Nanobody variants against cytochrome C554

The target was cytochrome C554 from Alphaproteobacteria, possibly a single domain of the protein.

Target sequence: MKRVATAAAIAAVSIWAAGAASADPAAGREKAAMCQVCHGLDGIGKNPEVPHIAGESEIYLMAQLRAFRSGERQHQQMSIIAQSLSDEDIRDLADYYASIKFEVTVPDY

Starting nanobody (VHH), numbered sequentially along the chain: DVQLQESGGGLVQAGGSLRLSCAASGSTGRIYMAGWWRQAPGKEREFVARIWSSGNTGLADSVKGRFTISIDSAENTLALQMNRLKPEDTAVYYCFAISSGLYWGQGTQVTVSS

All structures and effects on binding described here came from calculation rather than experiment.

The first mutant combined Y32H in CDR1 with W52M in CDR2, and computed binding went down. Binder Tyr32 had rested against target Ala33 and Met34, whereas histidine reached only Ala33. Binder Trp52 had contacted target Lys31, Met34, Leu85 and Asp89, with a hydrogen bond to the aspartate; methionine kept only Lys31 and Met34. The nanobody shifted, and its Met33 and Arg50 stopped packing against target Ser84. The starting design remained the parent sequence.

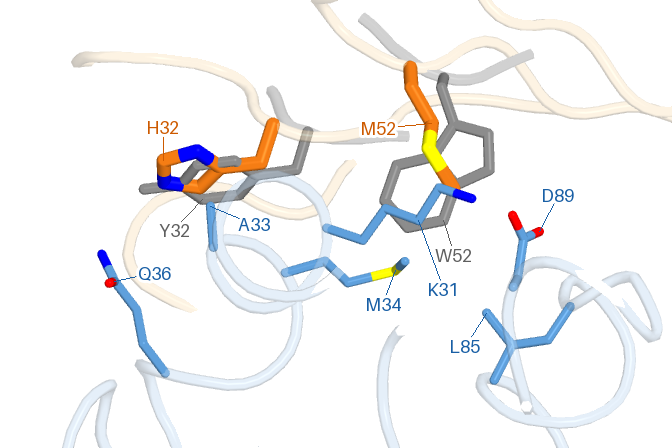
W52M and Y32H near target Lys31, Ala33, Met34 and Asp89, with old side chains in gray, new ones in orange and target residues in blue. These views use one predicted model apiece and draw its polar contacts as dashes; the discussion ignores those that don't recur across predictions.

Pairing W52M with L102N in CDR3 was predicted to be helpful. Binder Met52 again retained only target Lys31 and Met34, while Asn102 gave up the leucine's packing on target Ile80 and merely grazed Gln77 and Ile81. The pose moved, however: binder Tyr32 gained target Gln36, and framework Trp37 traded packing on target Gln83 for a hydrogen bond to it and contact with Ser84, which binder Met33 lost. This new seating may have outweighed the local losses. The mutant became the parent sequence.

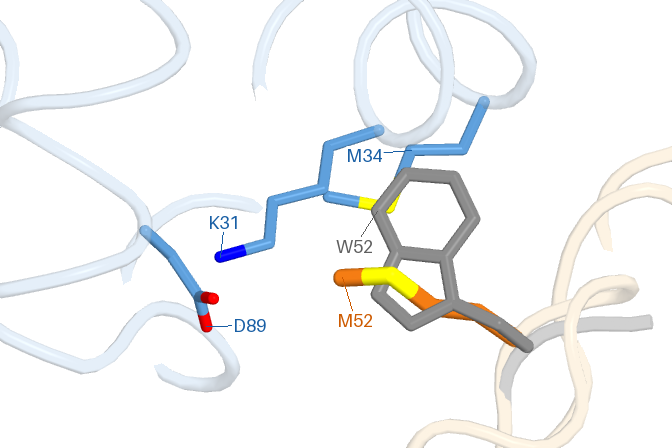
W52M beside target Lys31, Met34 and Asp89, with the old binder superimposed on the new pose.

R30K in CDR1 and S100R in CDR3 were together predicted to be harmless, with no clear benefit. Binder position 30 had no stable contact as either residue, and position 100 only brushed target Val37 as serine or arginine. Neither edit was kept.

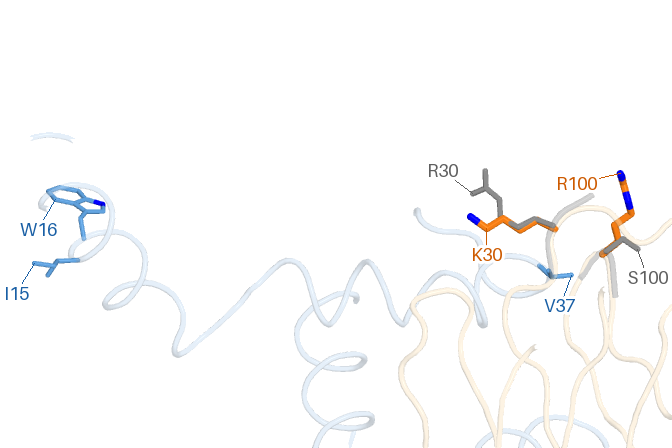
S100R and R30K, shown with target Ile15, Trp16 and Val37.

With Y32H and the CDR3 edit S99A, computed binding stayed about level. Binder Tyr32 had spread across target Ala33, Met34, Gln36 and Val37, and histidine again contacted Ala33 alone. Position 99 remained at the fringe of target Val37. The lost contacts suggested a cost that did not appear, and the parent sequence was unchanged.

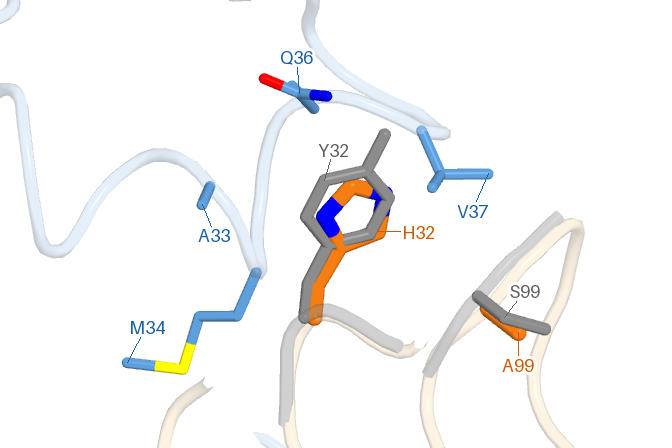
Y32H and S99A near target Ala33, Met34, Gln36 and Val37.

Computed binding went up with the adjacent CDR3 edits S99I and S100N. Both binder positions made only glancing contact with target Val37, before and after, so the contacts did not explain the gain. An effect on loop shape was possible. Both edits entered the parent sequence.

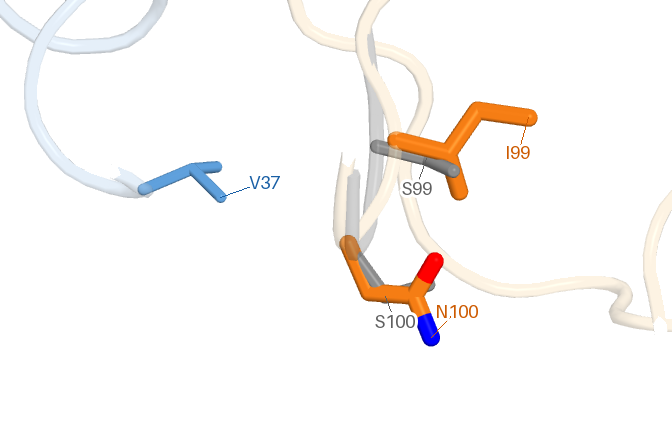
S99I and S100N beside target Val37.

The next mutant, N100T with G101L in the same loop, was predicted to be very harmful. Binder Thr100 skimmed target Val37 as asparagine had, but Leu101 lost the glycine's faint contact with it, and binder Tyr32 came away from target Met34. Glycine permits backbone angles that other residues disfavor, so replacing it may have distorted CDR3, although the threonine could also have contributed. The pair was discarded.

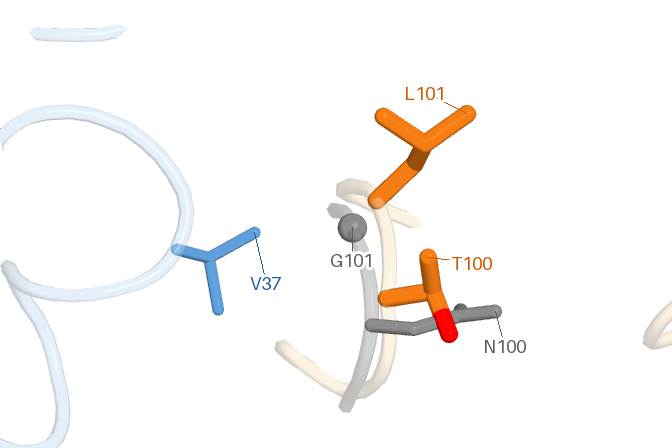
N100T and G101L beside target Val37.

M52W and N102L restored two starting residues, and computed binding fell sharply. In the parent sequence, Met52 lay against target Lys31 and Met34, and Asn102 lightly touched Gln77 and Ile81. The mutant could not be placed reliably on the target, so its contacts were unknown. Residues accommodated in the starting design apparently did not suit the altered CDR3, and the reversions were dropped.

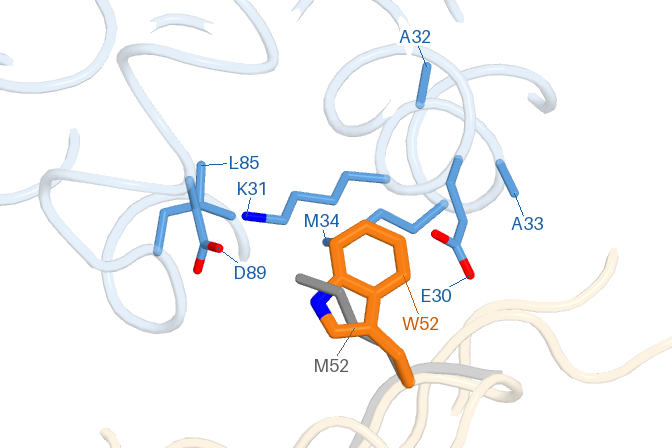
M52W near target Lys31, Met34, Leu85 and Asp89, with the mutant superimposed on the earlier design's pose.

Introducing Y32W together with G58H in CDR2 was predicted to be helpful. Binder Trp32 covered target Ala33, Met34 and Gln36, though it lacked the tyrosine's contact with Val37. Binder Gly58 had made no lasting contact, whereas histidine reached Ser86 in a target loop. A broad indole against the helical surface and an added contact at the loop were both plausible sources of the gain. This mutant became the parent sequence.

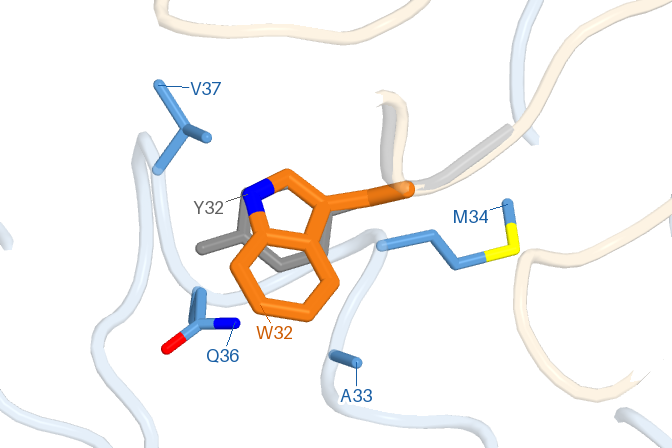
Y32W against target Ala33, Met34, Gln36 and Val37.

Changing the same positions by W32L and H58I sent computed binding down. Binder Leu32 held target Ala33 and Gln36 but lost Met34. Ile58 only grazed target Ser84, Ser86 and Asp89, where histidine had sat against Ser86. A branched hydrocarbon may have been a poor match for this polar patch, but the edits were not separated, and neither was retained.

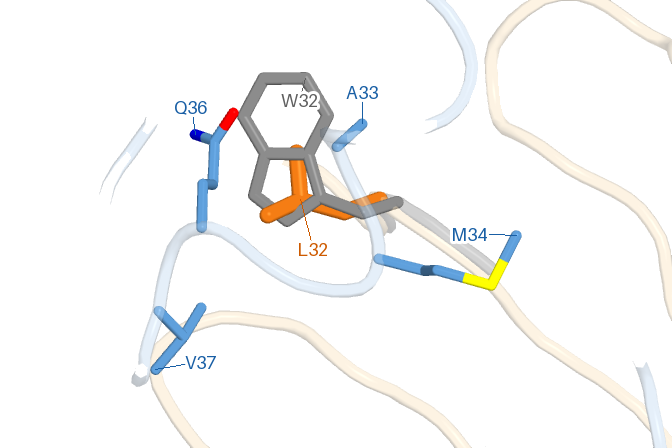
W32L near target Ala33, Met34, Gln36 and Val37.

H58Y combined with G101P was predicted to be harmful. Binder Tyr58 extended the contact from target Ser86 to Ser84 and Leu85, and Pro101 stayed at the edge of target Val37. The wider footprint thus brought no net benefit. Proline may have constrained CDR3 unfavorably, or the larger ring may have fitted less well than its contacts implied. The parent sequence stood.

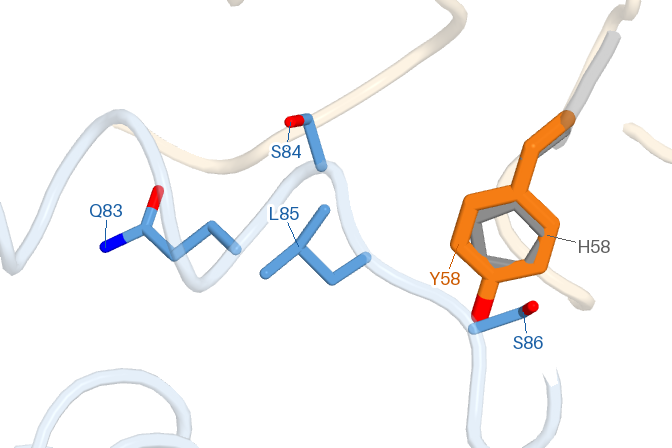
H58Y beside target Gln83, Ser84, Leu85 and Ser86.

Computed binding also went down for F96V with I99L, both in CDR3. Binder Phe96 had lain on target Ile80 and Ile81, a hydrophobic patch that the shorter valine no longer held. Leu99 was as peripheral to target Val37 as isoleucine had been. Binder Trp32 picked up Val37, but binder Ile98 lost target Met34. Uncovering the isoleucines seemed the likelier cause, and the edits were set aside.

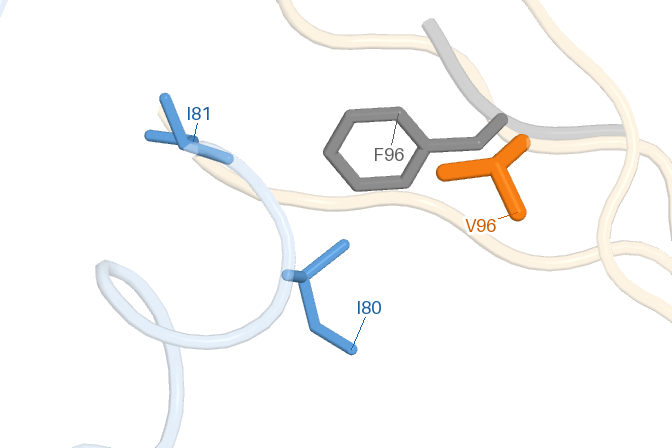
F96V opposite target Ile80 and Ile81.

A mutant carrying M52W and H58Y was predicted to be strongly harmful. Binder Trp52 added target Asp89 to Lys31 and Met34, Tyr58 again spanned Ser84 through Ser86, and framework Phe47 gained a backbone hydrogen bond to target Gln83. Meanwhile, binder Trp32 lost target Gln36 and binder Ser54 lost target Glu30. The bulkier CDR2 may have eased the nanobody away from that helical stretch. Neither edit was carried forward.

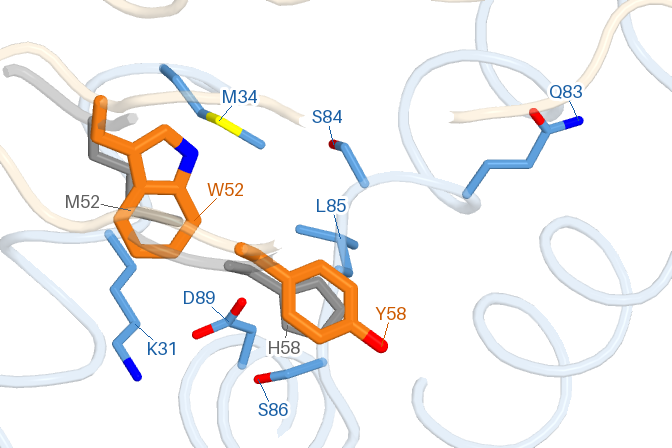
M52W and H58Y near target Lys31, Met34, Ser84, Ser86 and Asp89.

N56K in CDR2 with I98N in CDR3 lowered computed binding. Binder Asn56 had sat lightly by target Lys31 and Asp89, and lysine brought a positive charge close to that of Lys31. Binder Asn98 still contacted target Met34 and hydrogen-bonded to its backbone, but gave up the isoleucine's contact with Ile81, and the pose shifted. Charge repulsion and lost hydrophobic packing could each have contributed. The mutant was rejected.

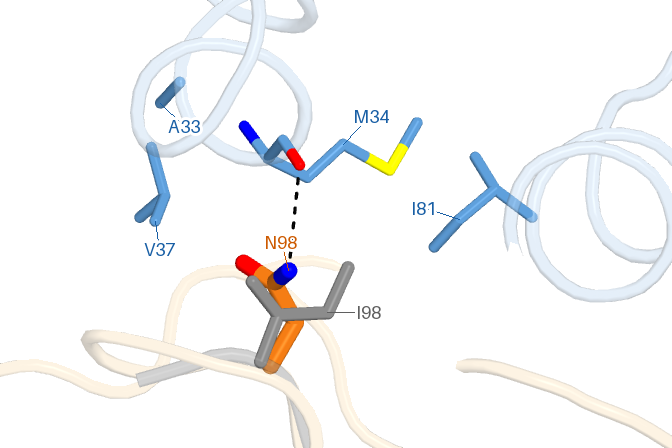
I98N among target Ala33, Met34, Val37 and Ile81.

For S54V in CDR2 with F96I, computed binding went down steeply. Binder Val54 contacted target Glu30 as serine had, although it offered no hydroxyl to the acidic side chain. Ile96 scarcely reached target Ile80 and lost Ile81. As with valine at position 96, hydrophobicity without the reach of the phenyl ring appeared insufficient. The parent sequence was kept.

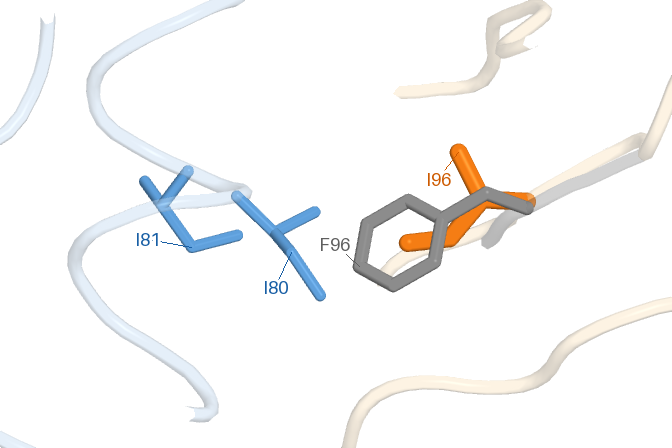
F96I opposite target Ile80 and Ile81.

M52W together with N56E was predicted to be harmful. Binder Glu56 placed a negative charge near target Asp89, so either charge at this position had met a like-charged neighbor. Trp52 again reached Asp89 and binder Phe47 gained its backbone hydrogen bond to target Gln83, while binder Trp32, Ser54 and Ile98 lost target Gln36, Glu30 and Met34, respectively. The recurring losses at Gln36 and Glu30 pointed to the tryptophan at position 52. Both edits were dropped.

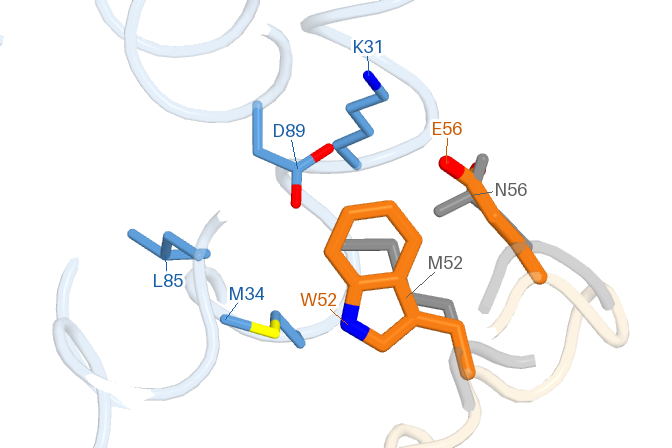
M52W and N56E near target Lys31, Met34, Leu85 and Asp89.

W32Q with R50E in CDR2 produced a large drop in computed binding, and no dependable pose was obtained. The edits removed the binder's indole from target Ala33, Met34 and Gln36, along with an arginine that had packed against target Ser84, hydrogen-bonded to its backbone and formed a salt bridge with Asp89. Glutamate would be expected to repel that aspartate, although the glutamine's share was unknown. The mutant was not adopted.

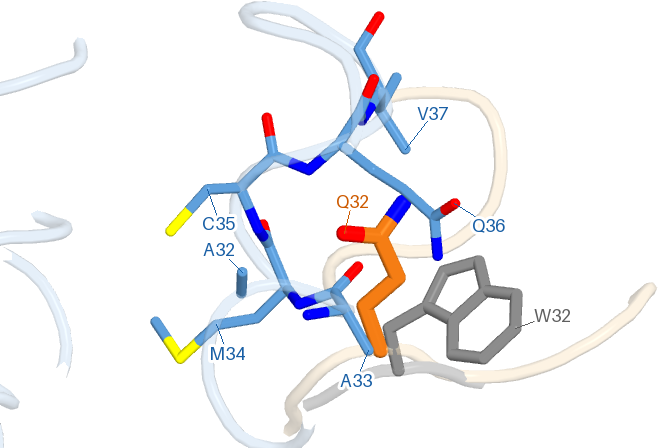
W32Q near target Ala33, Met34 and Gln36, with the mutant superimposed on the earlier design's pose.

The combination of W32L and S54G was predicted to be harmless. Binder Leu32 again lost target Met34, and Gly54 kept only a trace of contact with target Glu30. Possibly in compensation, binder Arg50 gained Met34 and His58 gained target Leu85. Leucine was therefore tolerated here, suggesting that H58I had mattered in the earlier W32L mutant. With no clear gain, the parent sequence stayed.

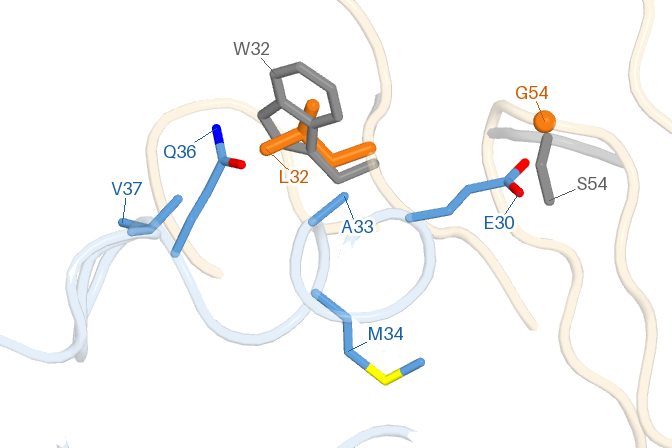
W32L and S54G near target Glu30, Ala33, Met34 and Gln36.

R50K with S54A was predicted to be very harmful. Binder Lys50 kept the packing and backbone hydrogen bond at target Ser84 and added further hydrogen bonding there, but lost the salt bridge to Asp89. Ala54 hardly reached target Glu30. Binder Arg45 and Phe47 gained backbone hydrogen bonds to target Gln83, and Ile98 gained target Val37, without rescuing the mutant. Since glycine had been tolerated at position 54, the missing salt bridge was the likelier cause. Neither edit was kept.

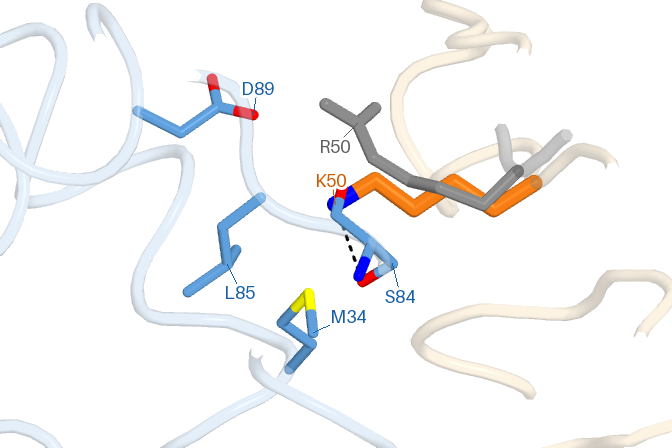
R50K near target Met34, Ser84, Leu85 and Asp89.

With S54W and I98L, computed binding went down. Binder Trp54 contacted target Lys31 as well as Glu30, and Leu98 preserved the isoleucine's contacts with target Met34 and Ile81. However, binder Met52 lost Lys31 and binder Met33 lost Met34. The large ring may have displaced existing packing, or leucine's different shape may have unsettled it. These edits were also left out.

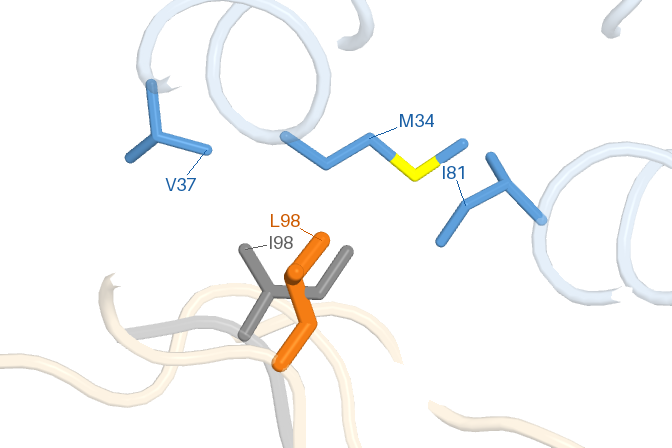
I98L among target Met34, Val37 and Ile81.

The best design overall was the parent sequence carrying Y32W, W52M, G58H, S99I, S100N and L102N. Its computed binding was far above that of the starting nanobody, and its interface was predicted with confidence.

Final sequence: DVQLQESGGGLVQAGGSLRLSCAASGSTGRIWMAGWWRQAPGKEREFVARIMSSGNTHLADSVKGRFTISIDSAENTLALQMNRLKPEDTAVYYCFAIINGNYWGQGTQVTVSS

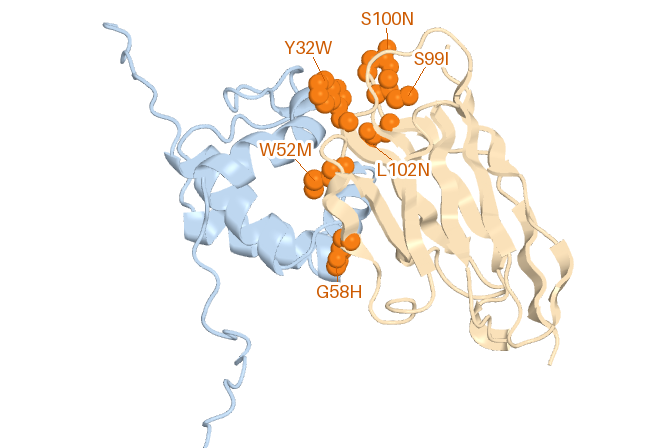
The whole final complex, with the target in pale blue, the binder in pale orange and side chains that differ from the start as orange spheres.

Although edits were only tested in pairs, the predictions favored hydrophobic cover for target Met34, Ile80 and Ile81. Binder Trp32, Met33, Met52 and Ile98 surrounded Met34, while Phe96, Ile98 and framework Trp37 and Trp104 covered the isoleucines. Position 96 appeared to need an aromatic ring's reach, whereas position 32 also tolerated histidine or leucine in some combinations. On the polar side, the predictions favored binder Arg50 bridging target Ser84 and Asp89, His58 against Ser86, and framework Trp37 and Phe47 at Gln83 and Ser84. They also favored flexible methionine at binder position 52, a small residue at 54, neutral asparagine at 56, and the CDR3 run of Ile99, Asn100, Gly101 and Asn102, despite its scant contact.

The predictions argued against replacing binder Arg50, even with lysine, or Gly101, and against shortening Phe96, restoring Trp52, or placing a charge at position 56 between target Lys31 and Asp89. Extra contacts from larger CDR2 side chains did not by themselves bring better predicted binding.